Scientist: The target is the transcriptional regulator MntR: MDQKQSSEDYLEAILVLSERLPVVRSVDIANELGFKKPSISVAMKKLREKKLVTVNDSGFIYLTDAGKAIAEEIYERHTLFTKWLTKLGVDSTIAANDACRIEHAISKESFEAIKKYIKLKSLF

The starting design is a 65-residue minibinder: MTEAQKARLRDLRRKYRRMKANVSEAARDPRNRSPEAQARIDRRPRELVRVWEELTRLERRYLAQ

The predicted pose of the binder on its target:
């Protein structure tokens, strides 16, 4: 698995969980991502070393500003592509899966251009 | 649900949202990244969990009526 893609999946999961739960713990991430992911402990160590998350003495996980910025961008890409593909007639499950593949692959410049185009055309 | 129950949930939800925003902001503050600072502020997330548990308990009770 690409380290960039894996890190972004973890950050996105933490963002989503933080909206539903008062605190986010490693067990919450494991449940959200299923048992398909690598060791959560190793992933959190890497994210902490990159200063993208903090883990307090109680084991609660928080996004730093840098981690939150990455998570929010990936989440925005996911929701935009899922919604747009569904609007184009793609099955919602397929659209979500394809959005997951696209959200990590494109540059910020390309995403912003696509978002602007979709917004202008959707006003019709 | 009674008007009193609605008011209780509304107030508790507002408290929860305000506390959660405060906890999130403190956790993101670079001045709080050291272990010593995290230990100092760690009480807030634990209190937030208690508020969330009470809110959840009341929602289950009131909505089950």
């Amino acid at each position: 698995m690409d380290q960039k893609q894996s890190s972004e999946d973890y950050l996105e999961a933490i963002l989503v969980l933080s909206e539903r739960l008062p605190v986010v713990r490693s067990v919450d991430i494991a449940n959200e991502l299923g048992f398909k992911k690598p060791s959560i402990s190793v992933a959190m160590k890497k994210l902490r070393e990159k200063k993208l998350v903090t883990v307090n003495d109680s084991g609660f996980i928080y996004l730093t500003d840098a981690g939150k910025a990455i998570a929010e961008e990936i989440y925005e890409r996911h929701t935009l592509f899922t919604k747009w593909l569904t609007k184009l007639g793609v099955d919602s499950t397929i659209a979500a899966n394809d959005a997951c593949r696209i959200e990590h692959a494109i540059s910020k410049e390309s995403f912003e251009a696509i978002k602007k185009y979709i917004k202008l055309k959707s006003l019709f | 649900m009674t008007e009193a129950q609605k008011a209780r949930l509304r107030d508790l939800r507002r408290k929860y949202r305000r506390m959660k925003a405060n906890v999130s902001e403190a956790a993101r503050d670079p001045r709080n990244r050291s272990p010593e600072a995290q230990a100092r502020i760690d009480r807030r997330p634990r209190e937030l969990v208690r508020v969330w548990e009470e809110l959840t308990r009341l929602e289950r009770r009131y909505l089950a009526q």

How does it sit?

Colleague: All the structures and binding outcomes here are computed predictions, not measurements. The binder's Y16, in helix 1, and L48, V49 and W52, in helix 2, gather around P22 in a target loop. Binder K20 hydrogen-bonds to the backbone of target S18, E19 and L21. Binder V23 and A27 rest on target Y62, and binder P45 on target F60, both strand residues. Binder R28 forms a salt bridge with target D65, and binder D42 hydrogen-bonds to target N56 and S58.

Scientist: Binder L48 and W52 both touch target P22. What happens with L48V and W52V together?

Colleague: The mutant ranks far lower, with no reliable placement on the target. Valines probably cover the proline too poorly, though the pair doesn't separate their effects.

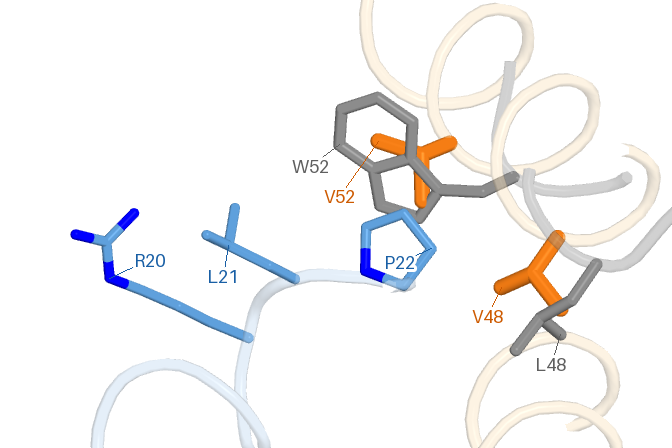
Binder L48V and W52V near target R20, L21 and P22, with old side chains gray, new ones orange and target residues blue. In every panel, a dashed line is a polar contact in that particular model; the discussion ignores those that don't recur across predictions.

Scientist: Binder V49 lies against target P22 and V23. How does V49I do?

Colleague: It ranks about the same, so the starting design stays. Isoleucine keeps both contacts and reaches target F60, suggesting that its extra carbon fits but adds little.

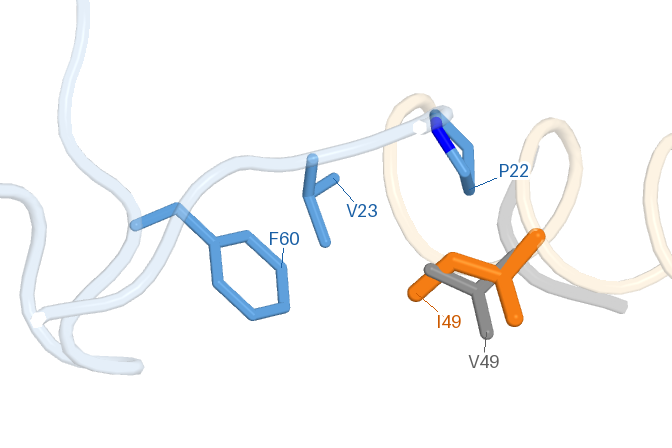
Binder V49I beside target P22, V23 and F60.

Scientist: What about R31S with D42E? R31, in the binder's loop, has no lasting contact, while D42 bonds to target N56 and S58.

Colleague: The modelled interface improves, and this becomes the current lead. S31 also lacks a steady partner. E42 hydrogen-bonds to target N56 and the backbone of D57, and rests against both, despite D57's like charge. Its longer reach may suit this loop, but either mutation could be responsible.

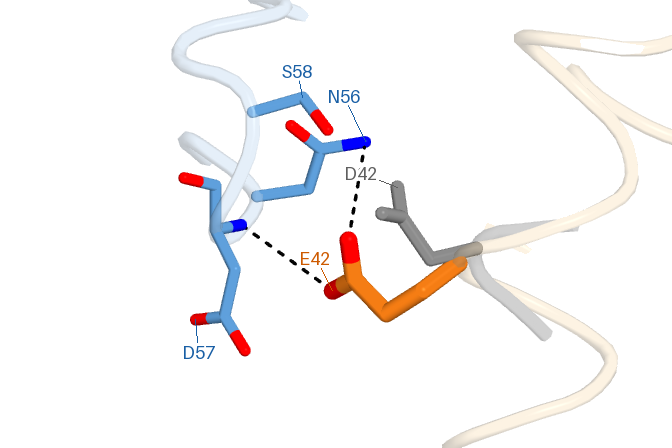
Binder D42E beside target N56, D57 and S58.

Scientist: On that lead, take R28G and E42K. R28 touches target L63, T64 and K68 and pairs with D65, and E42 meets target N56 and D57.

Colleague: By the model, this mutant is far less likely to bind, and its position is uncertain. Glycine removes the salt bridge and may loosen helix 1, while lysine reverses a charge. Either could matter.

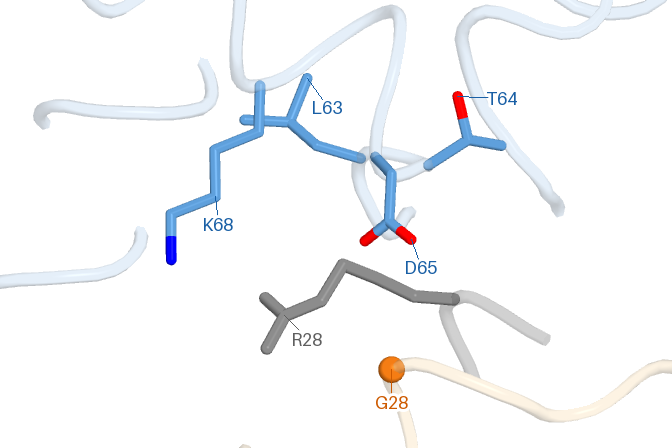
Binder R28G near target L63, T64, D65 and K68.

Scientist: And Y16R with W52R, replacing both binder rings that touch target P22?

Colleague: They are expected to reduce affinity sharply, and no dependable complex emerges. Aromatic faces stack well against proline, and flexible, charged arginines are probably poor substitutes.

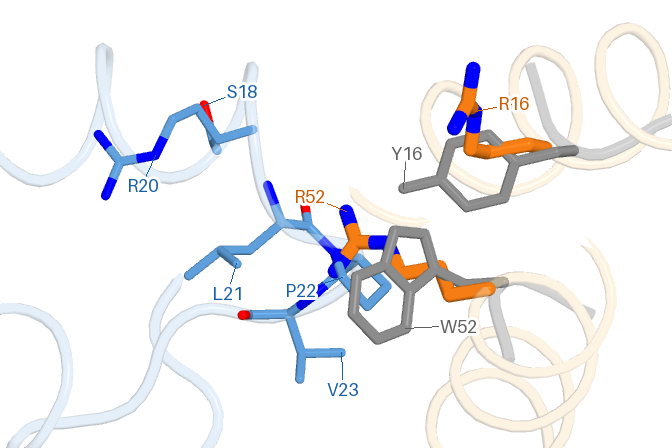
Binder Y16R and W52R, laid onto the earlier pose, near target S18, R20, L21, P22 and V23.

Scientist: In the current lead, binder K20 bonds to the backbone of target S18 and L21. What does K20T do?

Colleague: It ranks far lower, without a settled pose. Lysine can donate hydrogen bonds to carbonyls where the target helix ends, and threonine is probably too short to reach them.

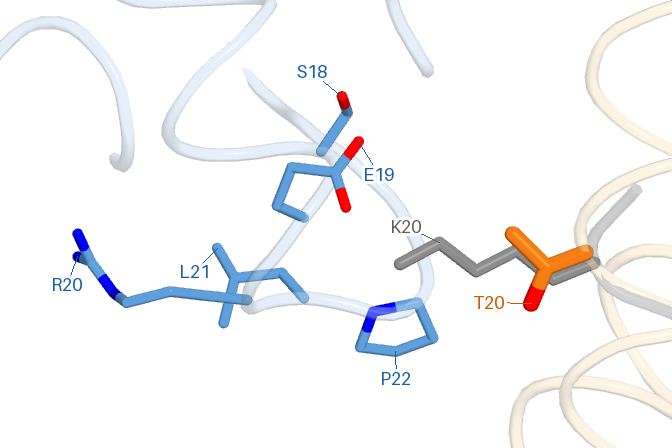
Binder K20T, laid onto the earlier pose, near target S18 through P22.

Scientist: Suppose P45M comes with V49E. P45 touches target F60, and V49 touches target P22 and V23.

Colleague: The ranking hardly moves, so neither is kept. The binder shifts: M45 takes over target P22 and V23, and E49 has no steady contact. Binder Y16 leaves the proline to bond with target R20's backbone, and binder V23 loses target Y62. The rearrangement may offset the loss of valine.

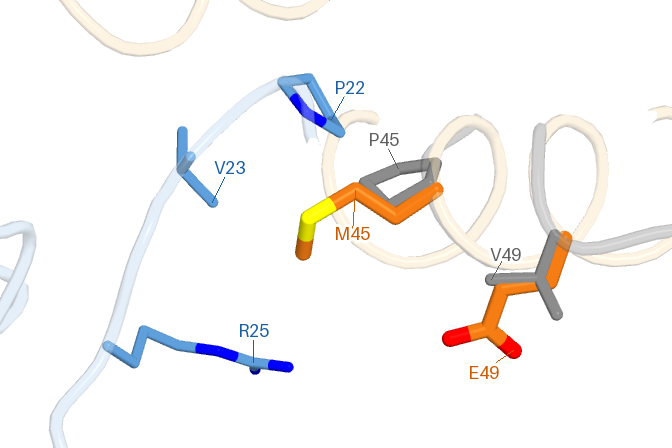
Binder P45M and V49E near target P22, V23 and R25, with the old binder laid onto the new pose.

Scientist: What about R28W, at the binder arginine that pairs with target D65?

Colleague: It is expected to make little difference, and the lead stands. Tryptophan lies against target T54 and V55, while binder E42 gains hydrogen bonds to target S58 and binder R46 meets target F60. Other contacts can apparently replace the salt bridge.

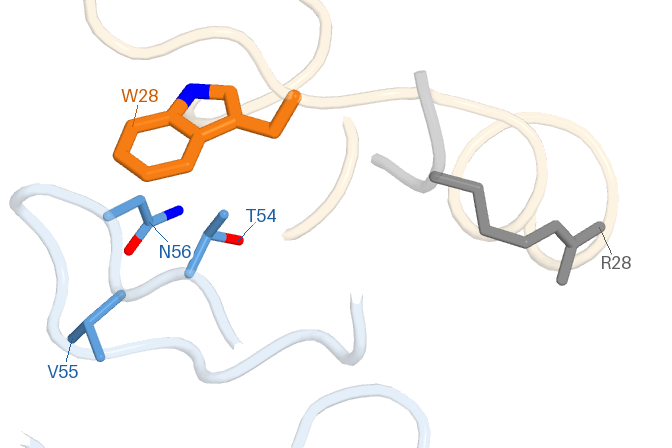
Binder R28W near target T54, V55 and N56, with the old binder laid onto the new pose.

Scientist: And P45M alone, where the proline rests on target F60?

Colleague: It ranks about level and isn't carried forward. Methionine touches target V23, F60 and Y62, but the binder's own V23 loses that tyrosine, so gains and losses may cancel.

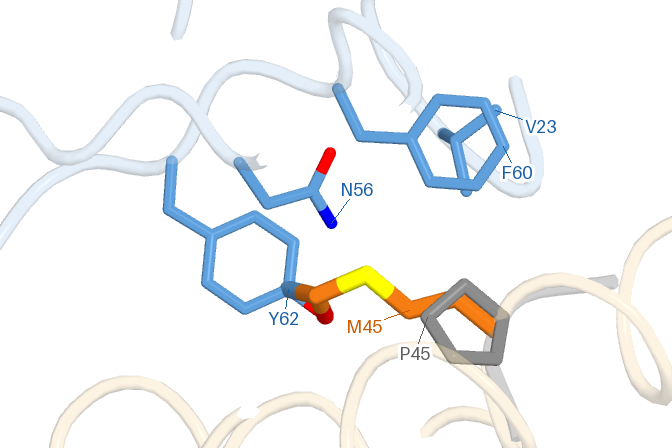
Binder P45M among target V23, N56, F60 and Y62.

Scientist: How does V49F fare, at the valine against target P22 and V23?

Colleague: The mutant is less likely to bind, by the model, and can't be placed reliably. Since isoleucine fits, the rigid ring may simply be too bulky.

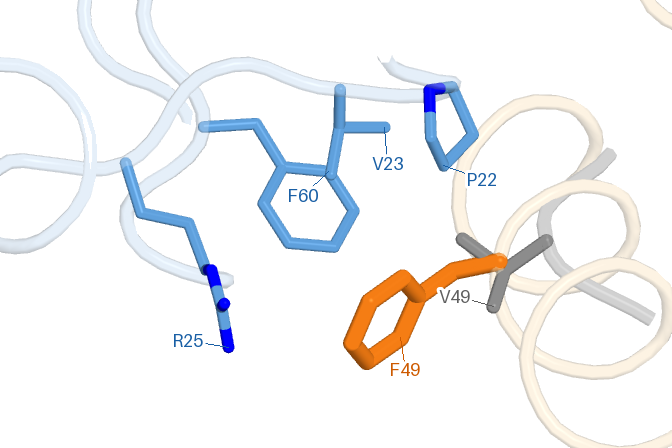
Binder V49F near target P22, V23, R25 and F60.

Scientist: What if the only mutation is W52Q, at the tryptophan on target P22?

Colleague: That is expected to hurt badly, leaving no clear docking position. Like valine and arginine in the earlier pairs, glutamine lacks the broad aromatic face that the proline seems to favor.

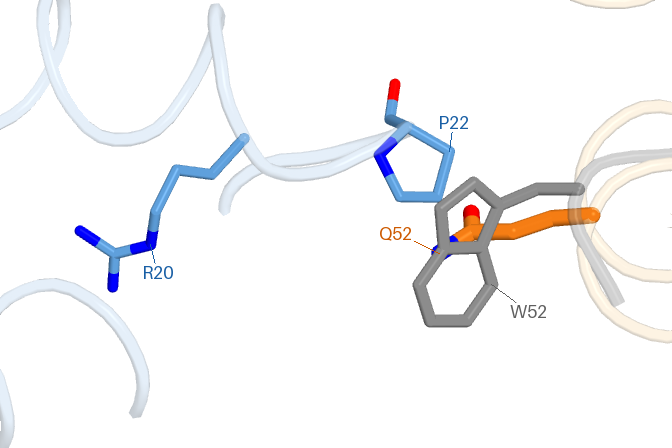
Binder W52Q, laid onto the earlier pose, near target R20 and P22.

Scientist: Binder Y16 touches the same proline. What does Y16W give?

Colleague: It ranks much lower, with no trustworthy pose. Being aromatic is apparently not enough here, and the larger ring system may not fit where tyrosine does.

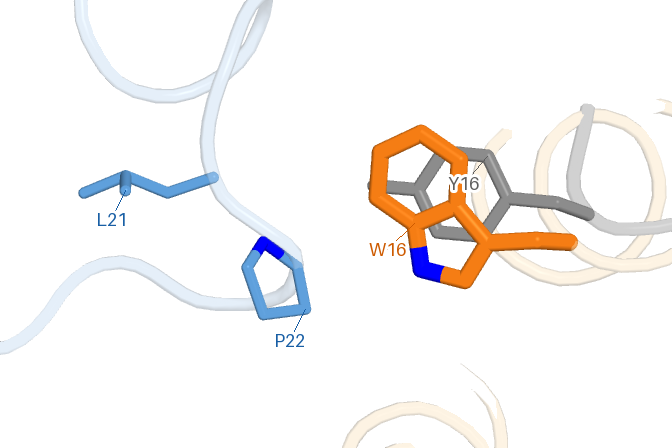
Binder Y16W beside target L21 and P22.

Scientist: Consider Q38R with V49R, both in helix 2. Q38 has no stable contact, and V49 meets target P22 and V23.

Colleague: A large reduction in affinity is expected, and the pose is unresolved. I suspect R49, which puts a long, charged side chain at a nonpolar patch, but Q38R can't be excluded.

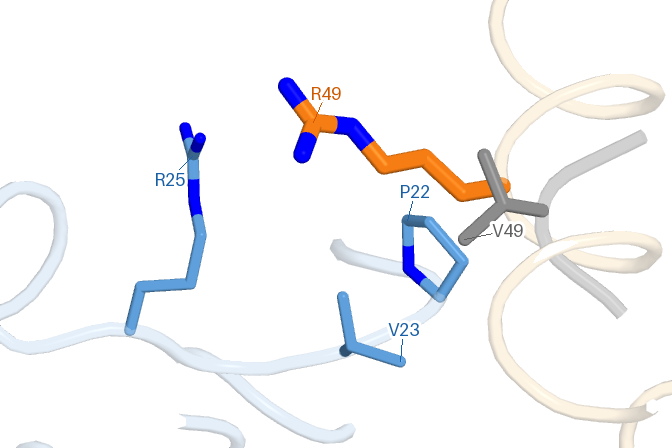
Binder V49R near target P22, V23 and R25.

Scientist: Binder R44, also in helix 2, has no regular target partner. What about R44K?

Colleague: It ranks higher and joins R31S and D42E in the current lead. Lysine makes no steady contact either, so the contacts don't explain the gain.

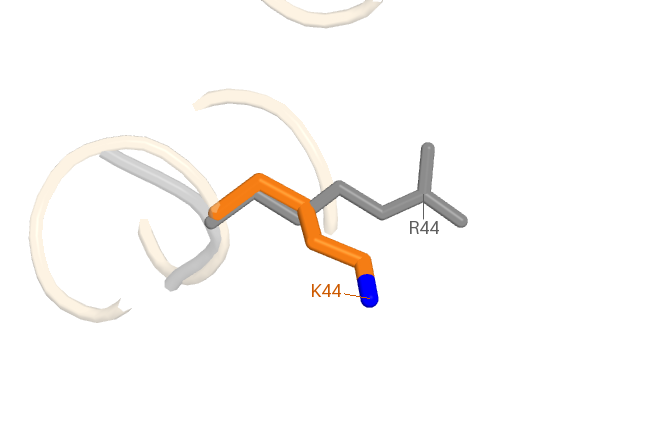
Binder R44K, with no target residue close enough to draw.

Scientist: What does V49E do by itself, replacing the valine on target P22 and V23?

Colleague: Binding becomes far less likely, by the model, with no convincing pose. Burying a carboxylate there is probably costly. Its earlier tolerance may have depended on M45 covering that patch in a shifted pose.

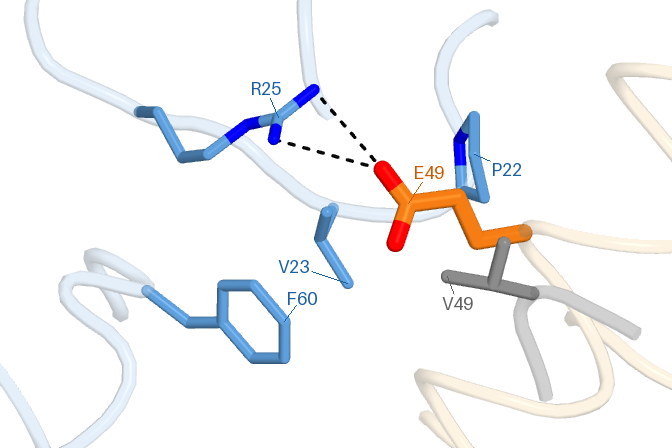
Binder V49E near target P22, V23, R25 and F60.

Scientist: And S31R with E42D, restoring the starting residues? S31 has no lasting contact, and E42 now touches target D57 and bonds to its backbone.

Colleague: The modelled interface deteriorates, so S31 and E42 stay. D42 regains hydrogen bonds to target N56 and S58, and R31 finds no steady partner. This agrees with the earlier gain, but still doesn't show which position matters.

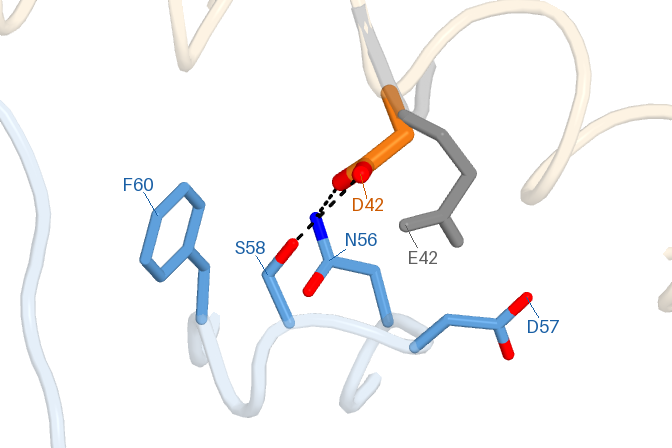
Binder E42D beside target N56, D57, S58 and F60.

Scientist: What happens with P45G, at the binder proline against target F60?

Colleague: The mutant ranks far higher and becomes the lead. Glycine only grazes target V23, F60 and Y62. Binder K20 gains a bond to target E19's backbone and binder R33 meets target T54, although binder E42 loses its bond to target D57 and binder R28 nears the like-charged target K68. Removing the side chain may let helix 2 settle better against the target. Relief of proline strain alone seems insufficient, since methionine brings no gain.

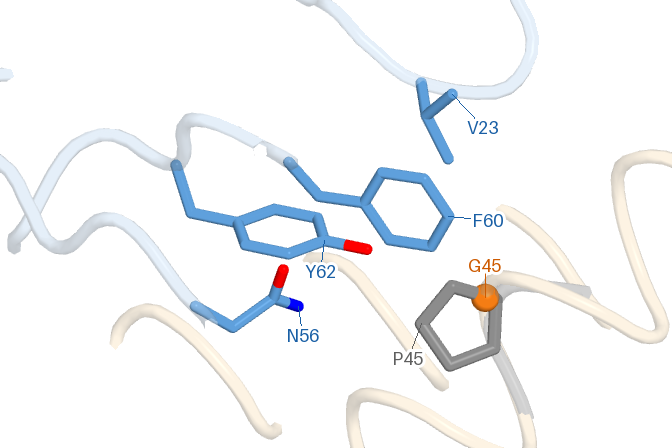
Binder P45G near target V23, N56, F60 and Y62.

Scientist: Which design is best overall?

Colleague: The one carrying R31S, D42E, R44K and P45G, which ranks far above the start and has a confidently predicted interface: MTEAQKARLRDLRRKYRRMKANVSEAARDPSNRSPEAQARIERKGRELVRVWEELTRLERRYLAQ

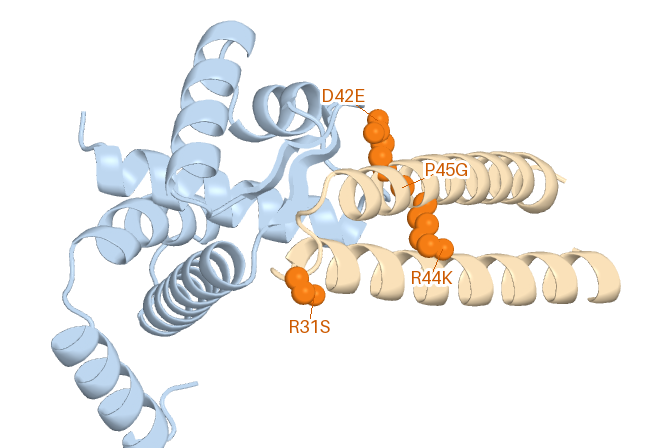
The final complex, with the target pale blue, the binder pale orange and side chains that differ from the start as orange spheres.

Scientist: So what does this target want from a binder?

Colleague: The predictions favor a closely fitted, largely nonpolar cradle for target P22 and V23. On the binder, that means tyrosine at 16, tryptophan at 52 and valine or isoleucine at 49, alongside L48, which is never changed alone. They also favor lysine at 20, reaching the backbone of target S18, E19 and L21.

Over the target's F60 and Y62, they prefer glycine at binder position 45, with binder V23, A27 and I41 covering the tyrosine and R46 the phenylalanine. Binder S31 and E42 are favored as a pair, with E42 finally bonding to target S58, and binder K44 is favored for unclear reasons. Binder position 28 accepts arginine or tryptophan. The predictions argue against shortening K20 to threonine, enlarging Y16, giving up the ring at 52, or putting a bulky ring or an uncompensated charge at 49.